# Side-chain replacements in a minibinder against a Bradyrhizobium N-acetyltransferase

The target is an N-acetyltransferase from Bradyrhizobium, possibly a single domain of the protein. A 64-residue minibinder is modelled against a largely helical site on its surface. Every structure and effect reported here is computed rather than measured.

Target sequence: MTQRRIIYGESADMCRWAAATIGAGGGFSSDAHAIGMEVDGEIVAVTVWNCFETHNCLMSIASDGSKRWMTREFLFRSFAYPYIQLGLPRTTTKSDERNLPSIRLAHHLGYREEGRLRKAAPGGRGDIVFGMLKEECRWIDRRFAEIAAKAEREVQNG

Starting binder sequence: MFYEVKKSDVEKPGSIITVDDEPYRVKRIVAKPEKSELSDSDVALAEVVSENGERHIFILFLRD

Modelled complex:
Amino acid sequence: MTQRRIIYGESADMCRWAAATIGAGGGFSSDAHAIGMEVDGEIVAVTVWNCFETHNCLMSIASDGSKRWMTREFLFRSFAYPYIQLGLPRTTTKSDERNLPSIRLAHHLGYREEGRLRKAAPGGRGDIVFGMLKEECRWIDRRFAEIAAKAEREVQNG
Amino acid sequence: MFYEVKKSDVEKPGSIITVDDEPYRVKRIVAKPEKSELSDSDVALAEVVSENGERHIFILFLRD
């Protein structure tokens, strides 16, 4: 019987797993938060958010290469944090221009290319910068997104 | 993350929930628990207050 679990409250461990998996030797910035997906006792994916700004954050998904992590539940929780809880209008993800699996994943999730950072990756390679607007996200329940946005305005106006 | 909590912790205003190792007091329930097509958990929205008085709207995934 397959056992699936979302891991909360272990951001440091999850960030270390993600950094090792995607080859980010310097790790993630100190503001990073993360959740993980565990299947049968093994971590299969981690979502990391960091570099929080008023209107944006970076979002990274590291995975074991399988499809086991790509559930509606994990994607909903992964995108609900920036778009519903933080109320951000957009997120950013970046991929080494030669990392075809990462680029295909970004497109699959609905990210659009917005630019390229020359020489930002090893070997003189660039990074591709992708963005997704909150209204473009297919992975959140929009009923809750709209209610949260309305309530957030009421809190700020009260 | 902060936003998976016990259903019993959000049934009453005034409850304390812990999100990312920080306590928040539930001030009111903005959206009552209900099913989402995207989650096996019931989902709720709550207005919460941090220890330093900051108000937030949290999305909560409820566990029994």

The site includes two helical stretches of the target, Arg72 to Gln85 and Arg143 to Val155, with loop residues Arg138 to Asp141 and Tyr8. Each design modifies the best binder so far, called the incumbent, and is compared with it. All replacements are in the binder.

## Glu34Trp

The Glu34Trp variant's affinity is estimated to be lower than that of the incumbent, the starting binder. Loop residue Glu34 forms a salt bridge with target Arg143 and lies against Phe144. Tryptophan makes no stable contact, and the backbone hydrogen bond from binder Lys35 to Arg143 also disappears. The acid probably helps anchor this loop.

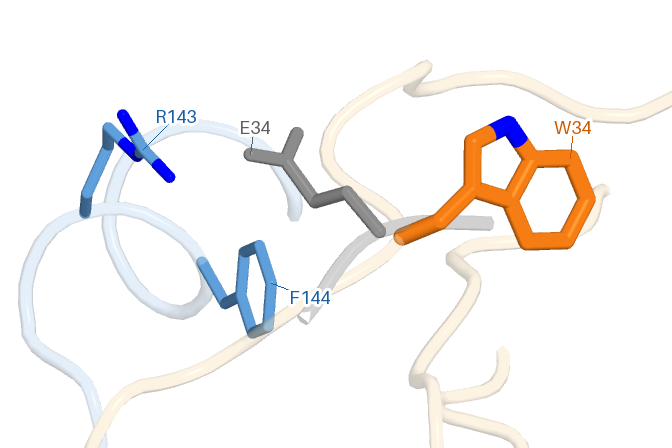
Glu34Trp beside target Arg143 and Phe144, with the old side chain in gray, the new one in orange and target residues in blue. Dashes in these pictures mark polar contacts in a single prediction; the description keeps to bonds found in a majority of the models.

## Phe58His

In the Phe58His variant, predicted recognition of the target is about equal to the incumbent's. Both rings rest against target Gln85 from the binder's fifth strand, although binder Ile57 loses touch with target Val155. A smaller, more polar ring appears adequate, but the incumbent stays.

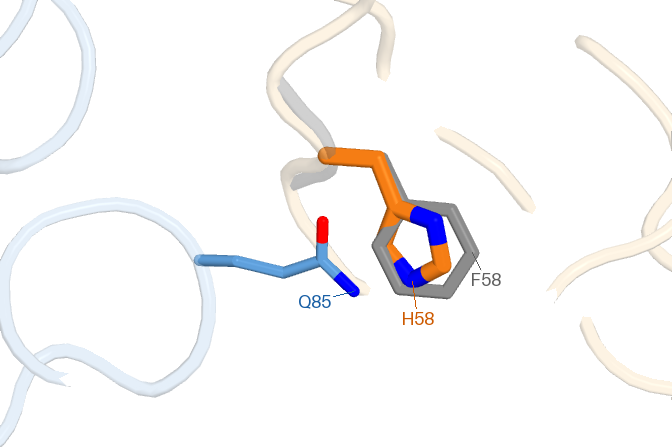
Phe58His beside target Gln85.

## Phe61Tyr

Incorporating Phe61Tyr is expected to reduce affinity sharply. Either ring, on the fifth strand, contacts target Phe76 and Arg77. Elsewhere, binder Tyr3 leaves target Tyr81 and Gln85, and the Lys35 hydrogen bond is lost, while binder Met1 and Ile59 gain contacts. The hydroxyl may be hard to accommodate, though the local contacts do not explain so large a loss.

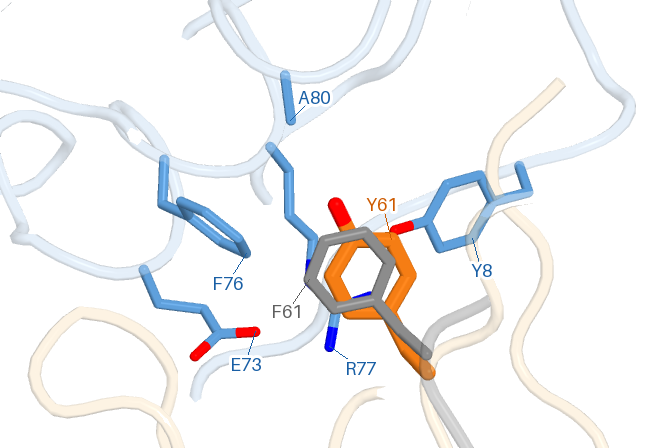
Phe61Tyr among target residues including Phe76 and Arg77.

## Phe58Glu

With Phe58Glu in place, the binder is predicted to underperform the incumbent. Glutamate keeps the contact with target Gln85 and adds a hydrogen bond to it, but binder Tyr3 loses Gln85 and Ile57 loses target Val155. Since histidine is tolerated, this position may prefer a ring or disfavor a negative charge.

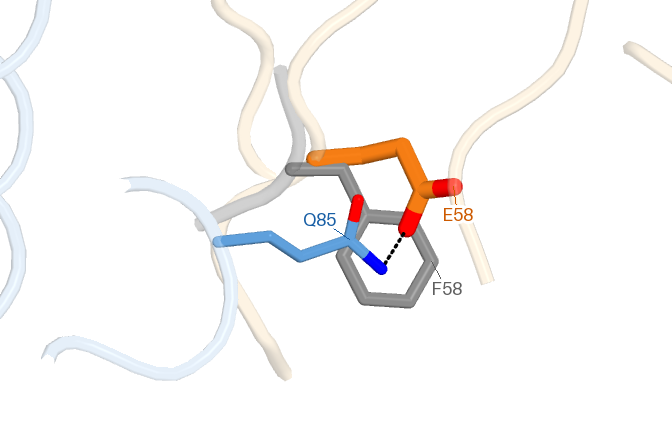
Phe58Glu beside target Gln85.

## Phe2Glu

When Phe2Glu is applied, modelled binding remains essentially unchanged. Phe2, in the N-terminal loop, lies against target His33 and Tyr81, whereas glutamate only grazes Tyr8. Those aromatic contacts seem to contribute little. The replacement is not carried forward.

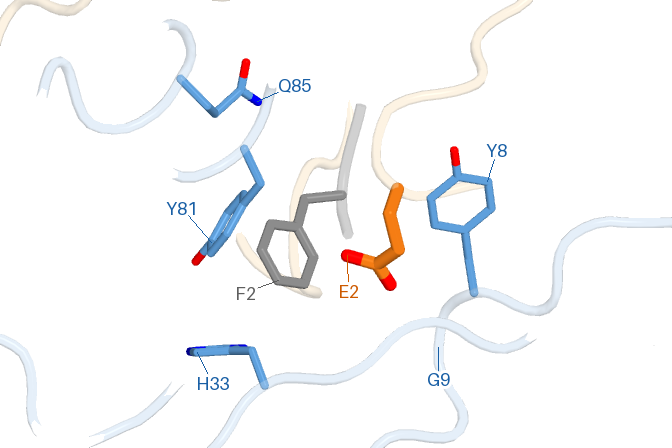
Phe2Glu with target residues including Tyr8, His33 and Tyr81.

## Asp40Arg

The Asp40Arg form is predicted to grip the target far less tightly. Loop residue Asp40 makes a backbone hydrogen bond to target Glu73, despite their like charges. Arginine could in principle pair with Glu73, yet it holds no steady contact, and the salt bridge from binder Glu34 is among the interactions lost. A long cation may be unwelcome near target Arg72, or the loop may need aspartate to hold its shape.

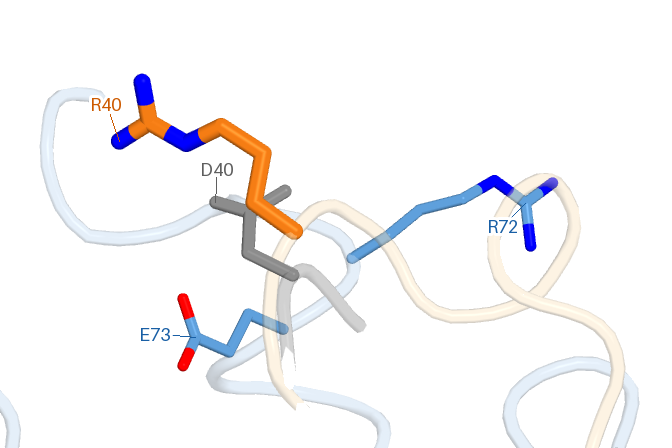
Asp40Arg beside target Arg72 and Glu73.

## Ser41Thr

The Ser41Thr variant's estimated affinity is close to the incumbent's. Loop residue Ser41 hydrogen-bonds to target Arg77, while threonine only brushes Glu73 and Arg77. That bond appears dispensable, but with no gain, serine stays.

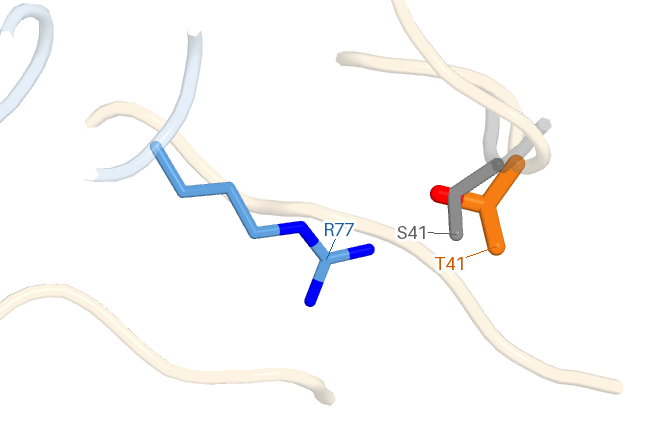
Ser41Thr beside target Arg77.

## Glu34Asn and Ser36Val

With Glu34Asn and Ser36Val together, predicted recognition is much poorer than the incumbent's. The variant cannot be placed reliably on the target, so its contacts are unknown. Asparagine lacks the charge that pairs with target Arg143, and valine lacks the hydroxyl that bonds to Asp141. Either change, or both, could be responsible.

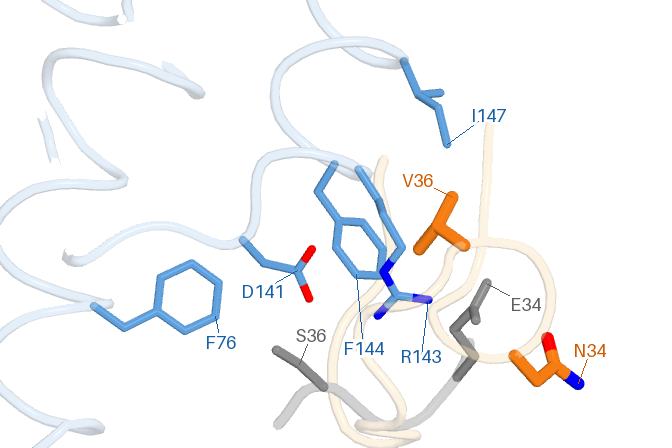
Glu34Asn and Ser36Val, laid onto the earlier design's pose, near target Asp141, Arg143 and Phe144.

## Leu38Phe

Incorporating Leu38Phe is expected to boost affinity. Leu38 reaches from its loop to target Phe76, Ile140 and Asp141. Phenylalanine keeps these partners and extends to Arg72 and Trp139, suggesting that the larger ring fills this partly aromatic pocket better. Binder Glu4 also settles against target Arg77, and Ile59 gains a backbone hydrogen bond to target Gln85, which Tyr3 leaves. This design becomes the incumbent.

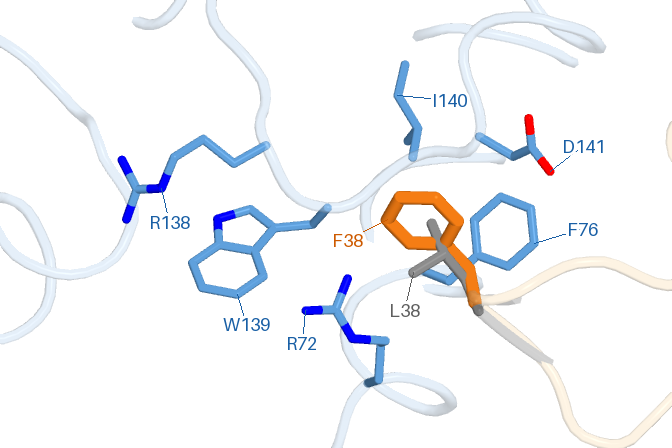
Leu38Phe among target Arg72, Phe76, Trp139, Ile140 and Asp141.

## Phe2Asp

With Phe2Asp in place, the binder is predicted to roughly match the incumbent. Phe2 now touches only target Tyr8. Aspartate keeps that contact and adds a hydrogen bond to the backbone of Gly9, without evident benefit. Position 2 again tolerates an acid, and the incumbent stands.

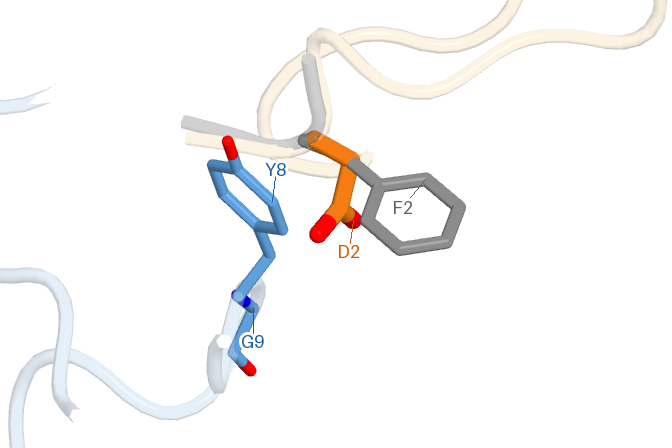
Phe2Asp beside target Tyr8 and Gly9.

## Tyr3Asn

When Tyr3Asn is applied, modelled binding strengthens. In the incumbent, this loop tyrosine contacts only target Tyr8. Asparagine retains that contact and hydrogen-bonds to Gln85, so a compact amide may suit this spot better than an underused ring. The design, carrying Asn3 and Phe38, becomes the incumbent.

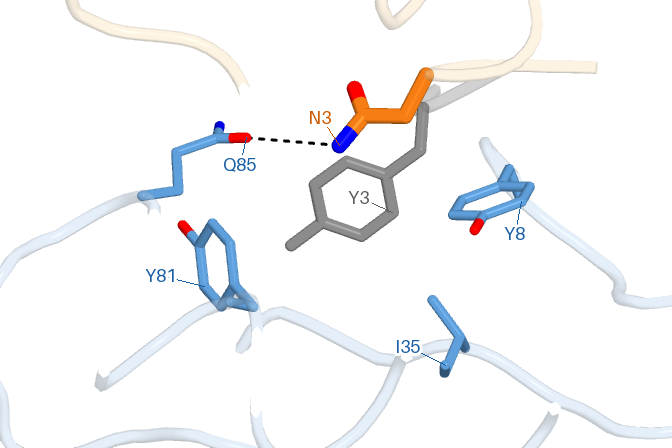
Tyr3Asn with target residues including Tyr8 and Gln85.

## Ile57Val

The Ile57Val form is predicted to grip the target about as tightly as the incumbent. From the fifth strand, both side chains meet target Ala148, Ala151 and Glu152. Isoleucine's extra carbon seems unimportant against this helix face, and the incumbent is unchanged.

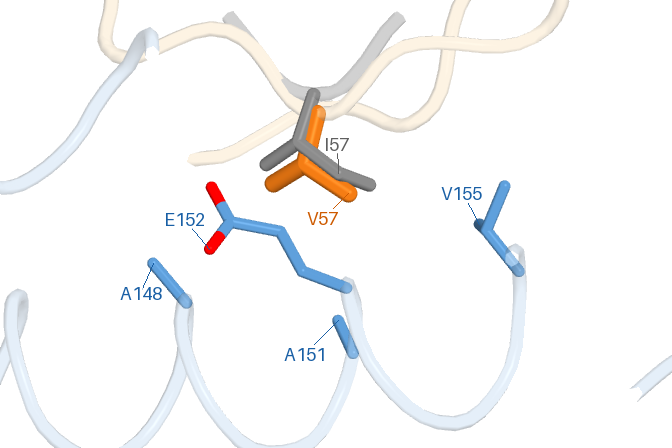
Ile57Val facing target Ala148, Ala151, Glu152 and Val155.

## Ile57Val and Ile59Leu

Combining Ile57Val and Ile59Leu gives an estimated affinity below the incumbent's. Ile59, on the same strand, contacts target Phe76, Ala80 and Ile84. Leucine keeps Ile84 and reaches Phe144, but gives up Phe76, Ala80 and the backbone bond to Gln85. Val57 retains only target Ala151. Because Ile57Val alone is neutral, the loss probably reflects leucine's different branching, by itself or together with the shorter valine.

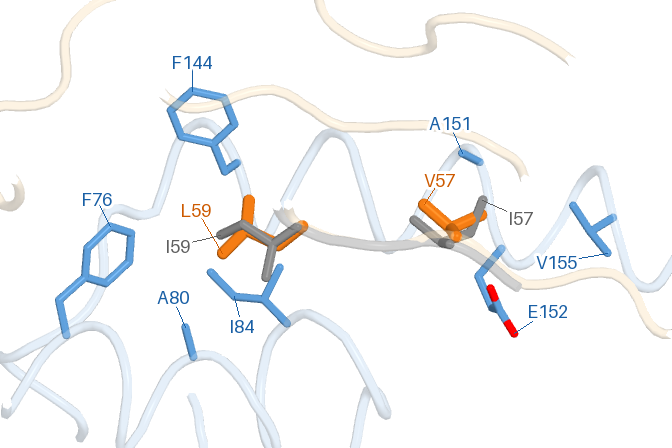
Ile57Val and Ile59Leu with target residues including Phe76, Ile84, Phe144 and Ala151.

## Glu4Asp and Ser36Tyr

In the variant with Glu4Asp and Ser36Tyr, predicted recognition is far poorer. Asp4, on the first strand, preserves the salt bridge to target Arg77 but no longer lies along its side chain. Tyr36 trades the hydrogen bond to target Asp141 for contact with Asp141, Arg143 and Phe144. Binder Glu37 comes close to the like-charged Asp141, and binder Ala31 and Leu45 lose target Ile147. The bulky ring may displace the loop, but neither replacement is tested alone.

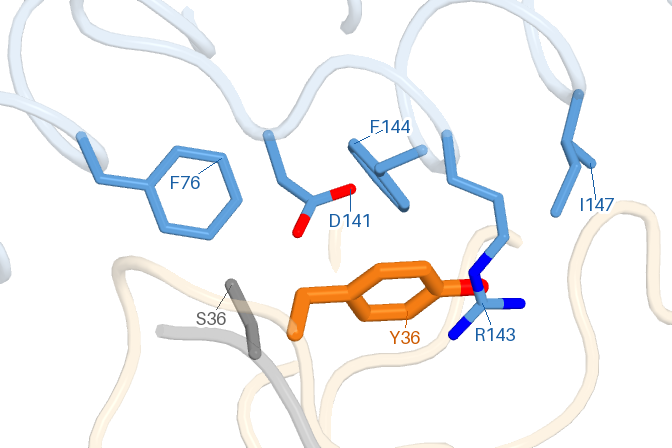
Ser36Tyr near target Asp141, Arg143, Phe144 and Ile147.

## Arg55Phe and Phe61Met

Incorporating Arg55Phe and Phe61Met is expected to reduce affinity greatly. Both fifth-strand positions keep their target partners: Val155 for residue 55, and Phe76 and Arg77 for residue 61. However, binder Ala31 loses target Phe144, Ile59 loses target Ala80, and Glu37 again approaches target Asp141. Together with Phe61Tyr, this hints that position 61 needs phenylalanine's particular shape, although Arg55Phe could equally be responsible.

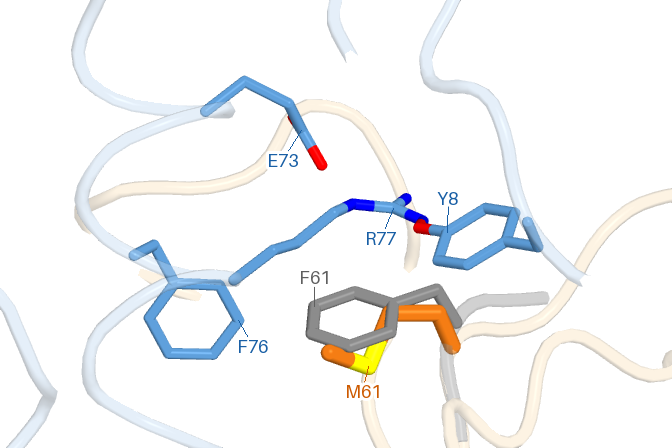
Phe61Met with target residues including Phe76 and Arg77.

## Phe2Glu and Ile59Phe

With Phe2Glu and Ile59Phe in place, the binder is predicted to outperform the incumbent. Residue 2 touches target Tyr8 before and after. Phe59 keeps target Phe76, Ala80, Ile84 and the backbone bond to Gln85 while also reaching Phe144, thus spanning both helices where leucine gave up part of the first. Binder Glu4 and Ile57 gain hydrogen bonds to target Tyr8 and Gln85, respectively, while those from binder Lys35 and Ser36 disappear. Phe2Glu was neutral in an earlier background, making Phe59 the likelier contributor, though it is not isolated. Both replacements are kept.

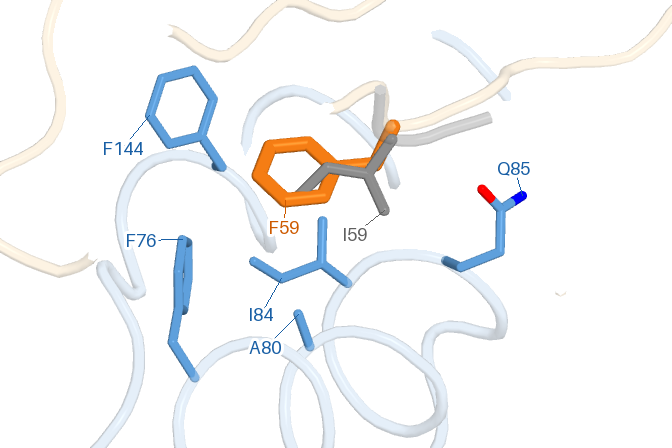
Ile59Phe among target Phe76, Ala80, Ile84, Gln85 and Phe144.

## The resulting binder

The best design carries Phe2Glu, Tyr3Asn, Leu38Phe and Ile59Phe. Its predicted binding is far better than the starting binder's, and its interface is modelled with confidence.

Final binder sequence: MENEVKKSDVEKPGSIITVDDEPYRVKRIVAKPEKSEFSDSDVALAEVVSENGERHIFFLFLRD

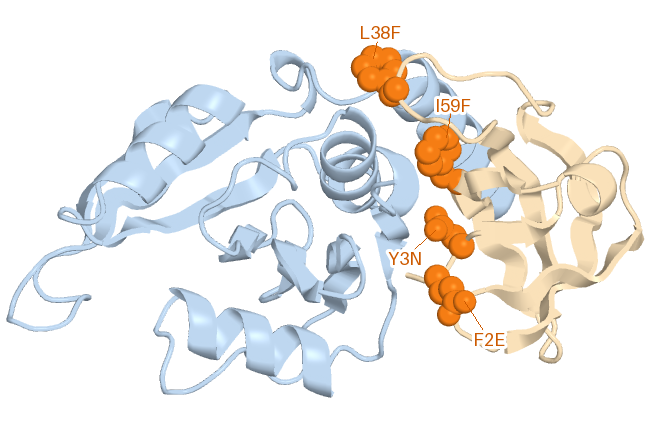
The final complex, with the target in pale blue, the binder in pale orange and side chains that differ from the start as orange spheres.

## What the target wants from a binder

The predictions favor phenylalanine at binder positions 38, 59 and 61, all against target Phe76, with Phe38 reaching Trp139 and Phe59 reaching Phe144. Aliphatic side chains at binder positions 30, 31, 43, 45 and 57 cover the target helix from Phe144 to Val155, though only 57 is varied, and it accepts valine.

Around this core, the models retain salt bridges from binder Glu34 to target Arg143, Glu4 to Arg77 and the untested Arg28 to Glu154. They favor aspartate over arginine at binder position 40, and asparagine over tyrosine at 3, although Asn3 has no steady contact in the final model. Position 2 tolerates acids, 41 threonine and 58 histidine.

The predictions argue against tryptophan at 34, arginine at 40, glutamate at 58 and tyrosine at 61. Leucine at 59 also looks unfavorable. Asparagine at 34, valine or tyrosine at 36, aspartate at 4, phenylalanine at 55 and methionine at 61 warrant caution, but they fare badly only as members of pairs, so their individual effects remain unresolved.